Designing a nanobody against a DUF2622 domain-containing protein

A glutamate on a strand of the target was met by tyrosine, arginine and valine side chains from the starting nanobody. It belonged to a largely acidic site on a DUF2622 domain-containing protein from the Klebsiella/Raoultella group. None of these binders was made or assayed; all structures and binding effects were computed.

Target sequence: MAKFTVRVELRDSEDADYDALHKKMEAEDFSREITISSGNTYDLPSAEYIYESETKTTADVGRLAKQIASKIKARPRILVTKSDGRWVSGLDEA

Starting nanobody: QVQLQESGGGLVQPGGSLRLSCAASGTTISLYQMGWYRQAPGKERELVASIYGSGRTNYAESVEGRFTISRDNVKNTLYLQMNSLKPEDTAMYYCRDVLTRSWGQGTQVTVSS

A model of the two together, with the target as the first chain:
């Protein structure tokens, strides 16, 4: 099970654009929260997502995120990292 | 806008079963990530189970094989079937709509002999 951290930034955006982004991303199994090994769950920063896959590569996840975000705004700014571990601080508990 | 109402908690003996329900309004539970969380006295709230927009599920290791998350799209209701209950499962159980970051009020589950 590979784990990915995904950051999306929309160009020339309005608040409603990020609301729509969150809906579309969640509908494709991107999550706005992170659960650490203790079971504690935290809210991610705005427009950051966790994604898990047995089969997708980093590029596959990036293309999916780009496909989703492009329906809202052209040429979205996207970074996808395949995680080797994640450390959190200062996040709001869910 | 989003309202989540849990029910189905109660007192049960070890090895028993309960089914929790979460009636939702103001959201469409079939499209987005929903979850069950629990909090025991003096502890932090922990994830129990998630169900994603695709229908994929995920469980805490402590409950895997014993608990089942599901949803009824017609009734817009999320469920948690809890089997083989242990005293360690005693907690307040909460339903969450992850998209809107909304919580229900919780339902108490107490597992005691």
């Amino acid at each position: 099970m590979a784990k990915f951290t995904v950051r999306v930034e929309l160009r020339d955006s309005e608040d409603a654009d990020y609301d729509a982004l969150h809906k579309k991303m969640e509908a494709e199994d991107f999550s706005r929260e992170i659960t650490i090994s203790s079971g504690n769950t935290y809210d991610l920063p705005s427009a950051e997502y966790i994604y898990e896959s047995e089969t997708k590569t980093t590029a596959d996840v990036g293309r999916l995120a780009k496909q989703i975000a492009s329906k809202i705004k052209a040429r979205p700014r996207i970074l996808v990292t395949k995680s080797d571990g994640r450390w959190v601080s200062g996040l709001d508990e869910a | 806008q989003v309202q989540l109402q849990e029910s189905g908690g109660g007192l049960v003996q070890p090895g028993g079963s309960l089914r929790l329900s979460c009636a939702a309004s103001g959201t469409t539970i079939s499209l987005y990530q929903m979850g069950w969380y629990r909090q025991a006295p003096g502890k932090e709230r922990e994830l129990v189970a998630s169900i994603y927009g695709s229908g994929r599920t995920n469980y805490a290791e402590s409950v895997e094989g014993r608990f089942t998350i599901s949803r009824d799209n017609v009734k817009n209701t999320l469920y948690l079937q809890m089997n083989s209950l242990k005293p360690e499962d005693t907690a307040m159980y909460y339903c969450r709509d992850v998209l809107t970051r909304s919580w229900g009020q919780g339902t108490q589950v107490t597992v005691s002999s």

Numbering ran sequentially along each chain, without an antibody scheme. The glutamate was target Glu33, and the site also included a helix bearing Glu26, a loop bearing Asp29, and the strand residues Asp43 and Glu52. Each variant was made from the best design so far, the incumbent, and compared with it.

Variant 1 combined R56G and L99V. Binder Arg56 in CDR2 had formed a salt bridge with target Glu52, while Leu99 in CDR3 had rested against target His22, Lys23 and Glu26, with a backbone hydrogen bond to Arg32. Predicted affinity fell sharply. No reliable complex emerged, and either the lost charge pair or the shorter reach toward the helix could have been responsible.

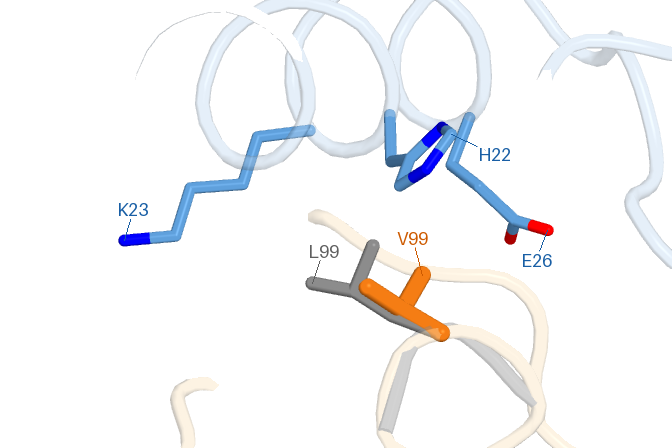
L99V is laid onto the earlier pose near target His22, Lys23 and Glu26, with the old side chain gray, the new one orange and target residues blue. Here and below, any dashes link polar atoms that lie close in one sampled model; only those that persist from model to model count as bonds in the text.

Variant 2 carried G53Y and R101M. Binder Gly53 in CDR2 had made a backbone hydrogen bond to target Asp29. Arg101 in CDR3 had formed a salt bridge with target Asp43 and hydrogen bonds to the backbone of Arg32 and Leu44. The pair ranked far worse and could not be placed with confidence. Methionine lacked the charge and tyrosine may have crowded the loop, but their effects were not separable.

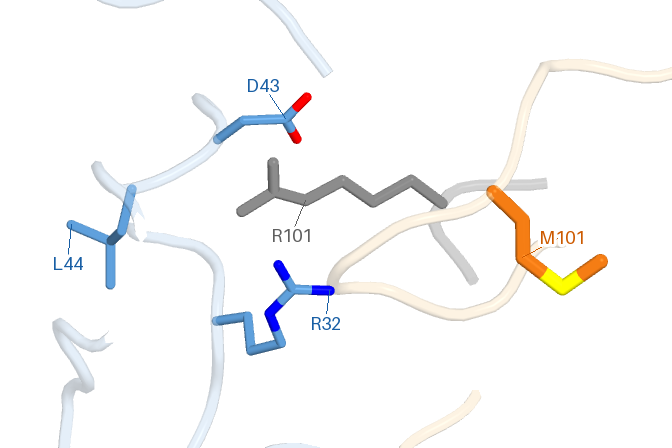
R101M is overlaid on the earlier pose beside target Arg32, Asp43 and Leu44.

Variant 3, G53A, added only a methyl group to the glycine that bonded to target Asp29. It was predicted to boost binding and became the incumbent. Binder Ala53 kept the backbone bond and now touched target Ala27, suggesting that the methyl filled a small nonpolar gap.

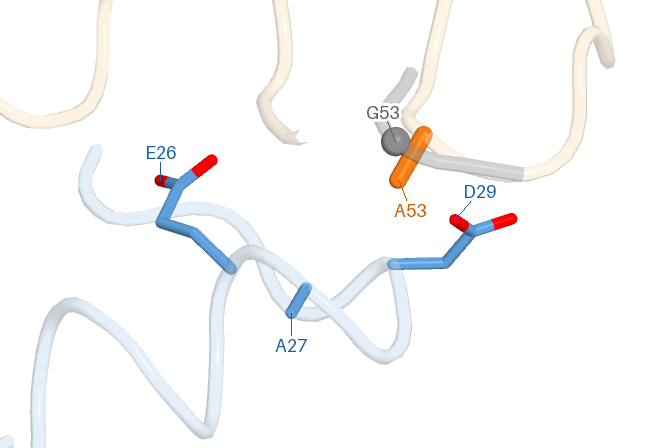
G53A is shown with target Glu26, Ala27 and Asp29.

In variant 4, Y52H and V98T replaced a CDR2 tyrosine lying against target Asp29 and a CDR3 valine lying against target Glu33. The change was computed to be strongly unfavorable. Without a dependable pose, contacts could not explain the loss or assign it to either mutation.

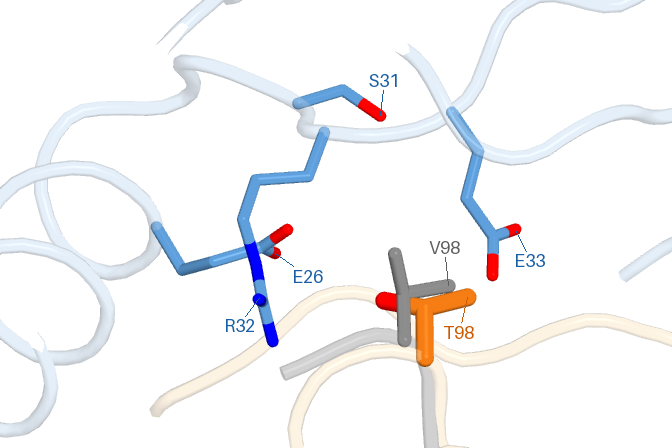
V98T appears among target Glu26, Ser31, Arg32 and Glu33.

Variant 5 paired L31S with V98S. Binder Leu31 in CDR1 had only grazed target Glu26 and Ala27, and Val98 had leaned on target Glu33. Predicted affinity was essentially unchanged, so the incumbent stayed. Ser31 remained peripheral, and Ser98 hydrogen-bonded to target Glu26. Binder Arg101 lost its bonds to the target backbone, perhaps offsetting that gain.

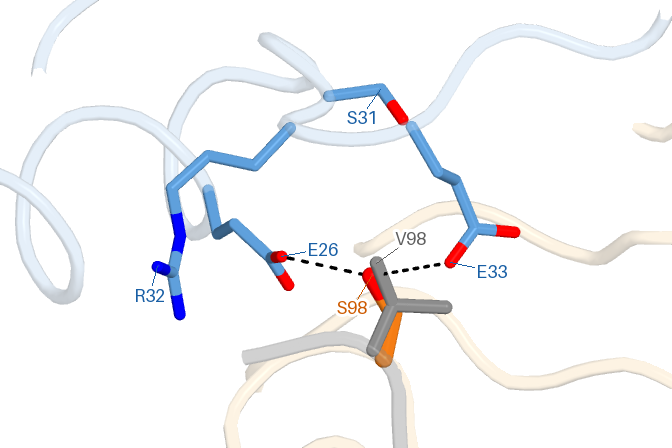
V98S is drawn with target Glu26, Ser31, Arg32 and Glu33.

Variant 6 made S54E in CDR2, where the serine had hydrogen-bonded to target Asp29 through both backbone and side chain. It ranked far worse, with no trustworthy pose. A longer, negatively charged side chain probably fitted poorly beside the aspartate.

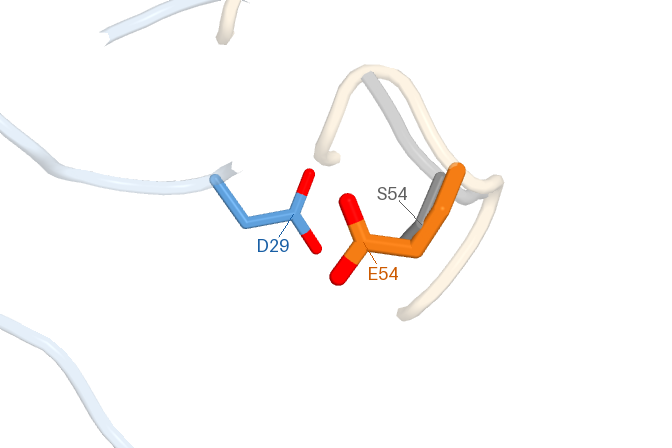
S54E is superimposed on the earlier pose next to target Asp29.

Variant 7 tested V98S alone, replacing the valine against target Glu33. It ranked about level with the incumbent and was not kept. The new hydroxyl bonded to target Glu26 and Glu33, but binder Tyr32 lost contact with Glu26, and Arg101 lost its bond to the backbone of target Arg32. These changes seemed to cancel. The resemblance to variant 5 also implied that L31S had mattered little.

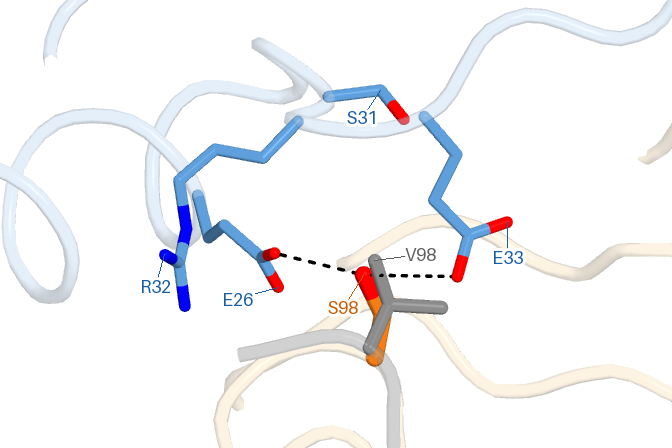
V98S is seen beside target Glu26, Ser31, Arg32 and Glu33.

Variant 8 joined Q33H to L99I. In the incumbent, binder Gln33 of CDR1 had hydrogen-bonded to target Ser31 and made a backbone bond to Glu26, while Leu99 lay along the target helix. Predicted affinity fell. His33 bonded to target Glu26 and touched Ser31, whereas Ile99 kept Glu26 and Arg32 but no longer reached His22 or Lys23. Binder Tyr32 also lost contact with Glu26. Poorer coverage of the helix was a plausible cause, although neither mutation was isolated.

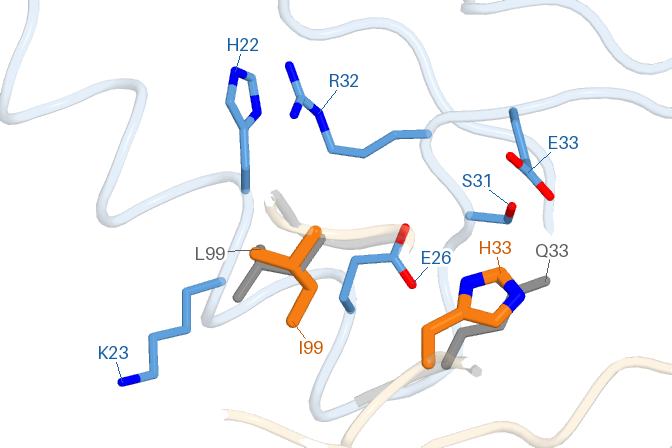
L99I and Q33H are shown with target His22, Lys23, Glu26, Ser31, Arg32 and Glu33.

Variant 9 combined Q33H and V98S, replacing the glutamine bonded to target Ser31 and Glu26 and the valine against Glu33. This was computed to be favorable, and both mutations joined G53A in the incumbent. Binder His33 bonded to target Ser31 and lay against Glu33, which also accepted a hydrogen bond from Ser98. Binder Leu99 gained a backbone bond to target Glu26, although Arg101 lost its bonds to the target backbone and framework Glu44 no longer packed against target Asn40. Since V98S alone had been neutral, histidine appeared to help in this setting, possibly because the smaller serine let its ring approach Glu33.

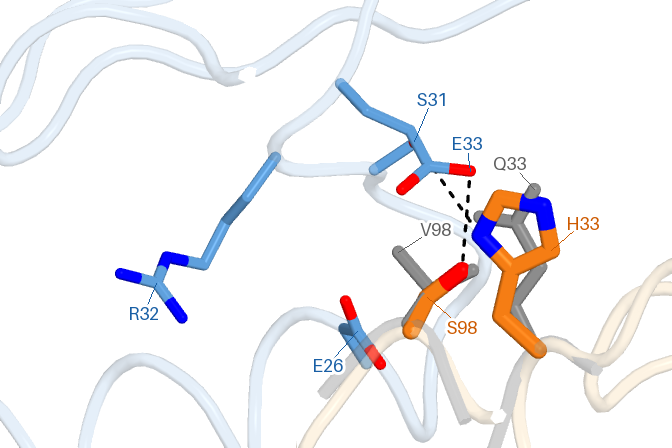
Q33H and V98S appear with target Glu26, Ser31, Arg32 and Glu33.

Variant 10, R101P, replaced an arginine that still paired with target Asp43 while sitting near the like charge of target Arg32. The mutation was predicted to diminish binding greatly, and no convincing complex formed. Proline removed the charge needed for the salt bridge and may also have distorted CDR3.

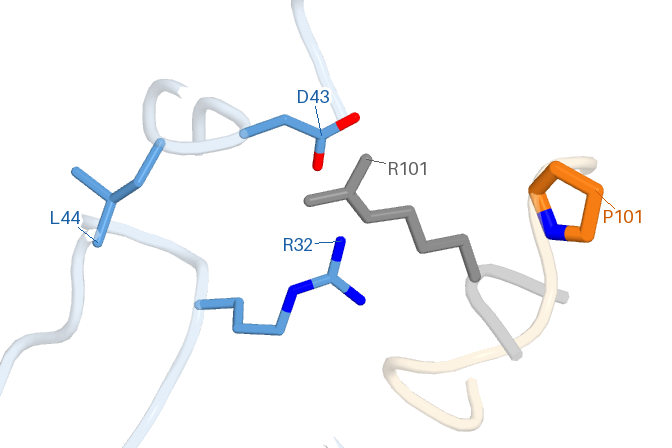
R101P is laid onto the earlier pose near target Arg32, Asp43 and Leu44.

Variant 11 introduced S98N at the serine bonded to target Glu33. It ranked worse. Asparagine pressed against target Glu26 and Glu33 but hydrogen-bonded only to Glu26, so the larger amide probably suited this space less well than a hydroxyl.

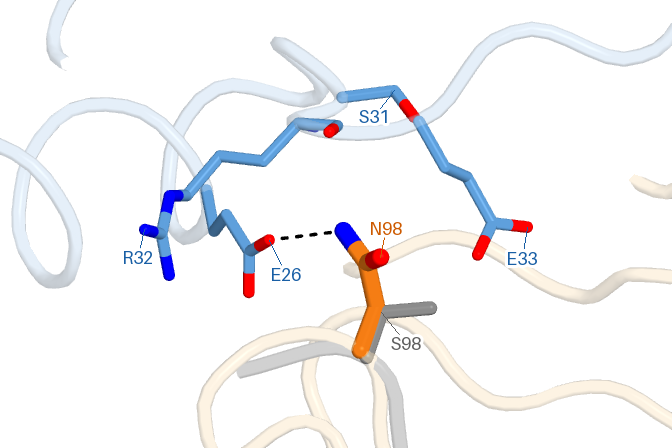
S98N is drawn among target Glu26, Ser31, Arg32 and Glu33.

Variant 12 carried Y32E and S98L. Binder Tyr32 in CDR1 had covered target Lys23, Glu26 and Ala27, and Ser98 had bonded to target Glu33. Predicted affinity fell steeply, leaving the pose uncertain. Either a new acid near Glu26 or a bulky nonpolar group between the glutamates could have contributed.

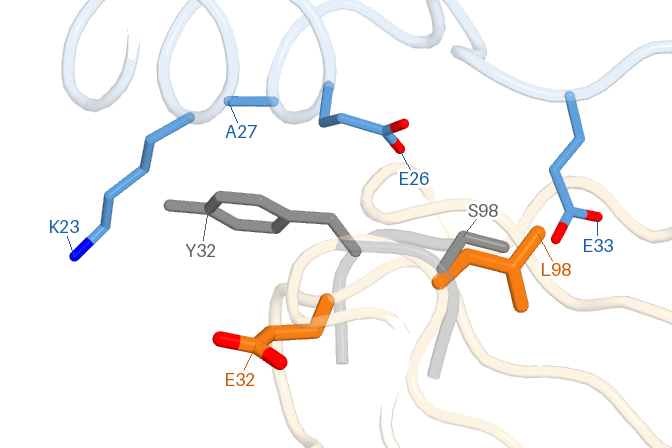
S98L and Y32E are shown with target Lys23, Glu26, Ala27 and Glu33.

In variant 13, R101L put leucine in place of the arginine paired with target Asp43. The result was computed to be highly unfavorable, and the binder had no reliable placement. Because leucine lacks proline's backbone constraint, this pointed to the loss of arginine itself, a feature shared with variants 2 and 10.

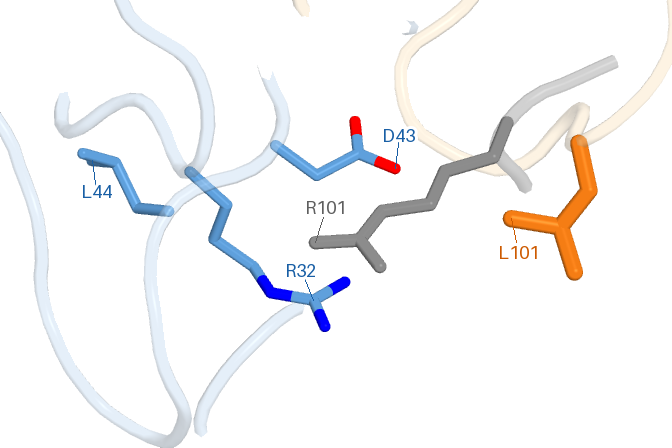
R101L is overlaid on the earlier pose with target Arg32, Asp43 and Leu44.

Variant 14, S98D, exchanged the hydroxyl bonded to target Glu33 for a carboxylate. It ranked far worse. Binder Asp98 gained a hydrogen bond to the backbone of target Arg32 but sat close to Glu26 and Glu33, where repulsion likely outweighed the added contact.

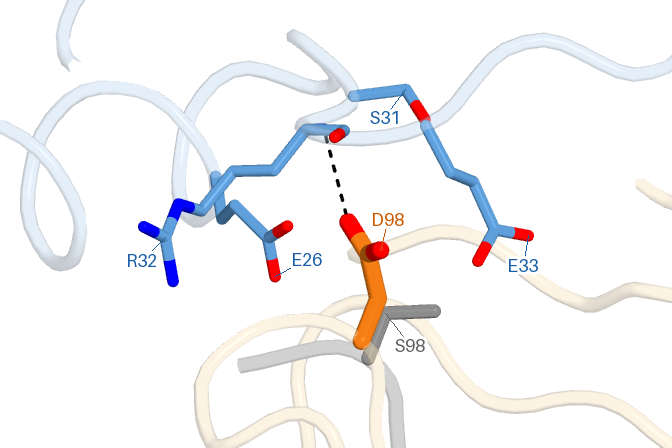
S98D is seen with target Glu26, Ser31, Arg32 and Glu33.

Variant 15 applied Y32F to the tyrosine on the target helix and S98F to the serine bonded to target Glu33. Together they were predicted to diminish binding severely. Phe32 retained the helix contacts, while Phe98 touched Glu33 without a hydrogen bond. Binder Tyr37 switched its bond from target Glu33 to Thr41, and binder His33 lost its contact with Glu33. This disruption made Phe98 the likelier cause, though it was not tested alone.

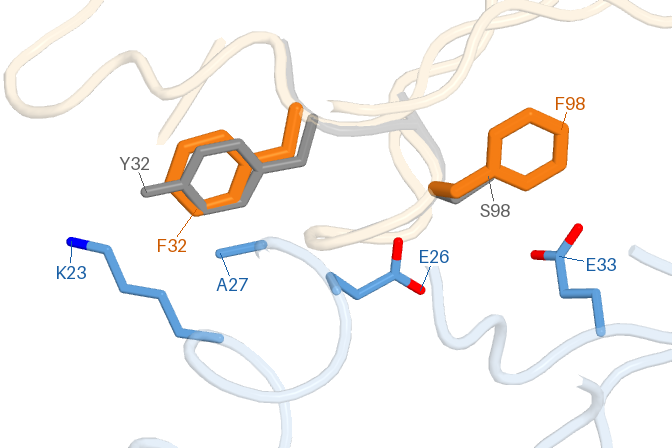
Y32F and S98F appear beside target Lys23, Glu26, Ala27 and Glu33.

Variant 16 made S54N at the serine bonded to target Asp29. Predicted affinity fell a long way, even though asparagine preserved the bonds and added packing. Elsewhere, binder Ala53 lost target Ala27, and binder His33 and Ser98 lost their respective packing and hydrogen bond with target Glu33. The extra bulk may have shifted the binder, an explanation that also fitted S54E.

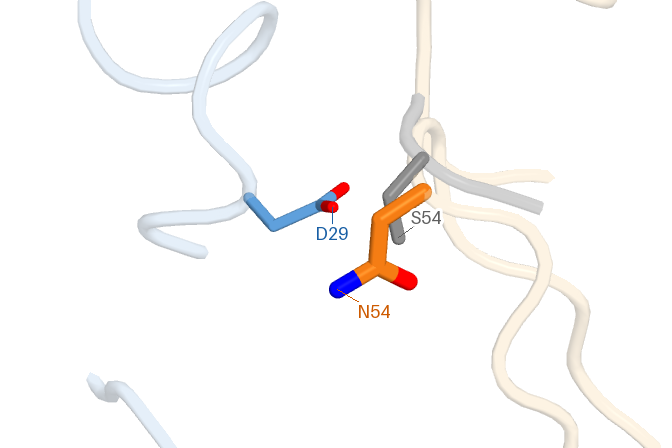
S54N is shown next to target Asp29.

The best design was variant 9, carrying Q33H, G53A and V98S. It ranked far better than the start and had a confidently predicted interface.

Final sequence: QVQLQESGGGLVQPGGSLRLSCAASGTTISLYHMGWYRQAPGKERELVASIYASGRTNYAESVEGRFTISRDNVKNTLYLQMNSLKPEDTAMYYCRDSLTRSWGQGTQVTVSS

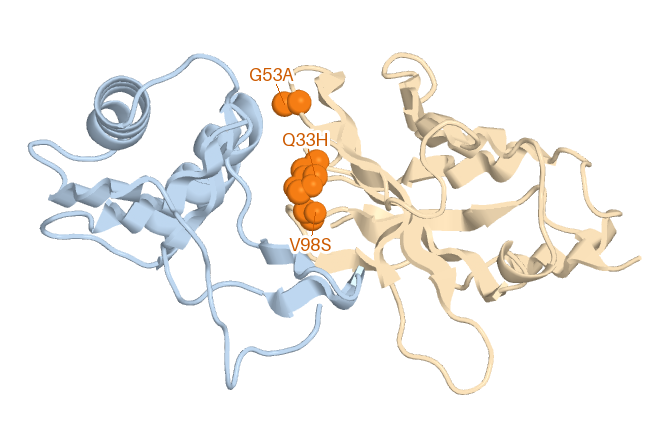
The whole final complex is shown with the target pale blue, the binder pale orange and the side chains that differ from the start as orange spheres.

Overall, the predictions favored meeting this target's acids with positive charges and compact hydrogen-bond donors. Binder Arg101 at target Asp43 tolerated none of the replacements tried. Arg96, never varied, paired with target Glu33 and Asp43, and Arg56 paired with target Glu52. Small side chains were preferred in CDR2, with Ala53 against target Ala27 and Ser54 at Asp29, while binder His33 and Ser98 together suited target Glu33.

The modelled interface also used binder Tyr32 and Leu99 to cover the helix and Tyr52 to cover target Asp29, although these, like Arg56, were changed only alongside other mutations. Framework Tyr37, Leu47 and Trp103 supplied further, untested contacts. The predictions argued against removing the charge at binder position 101, and against acidic or larger side chains in place of the serines at 54 and 98, even when these added local contacts.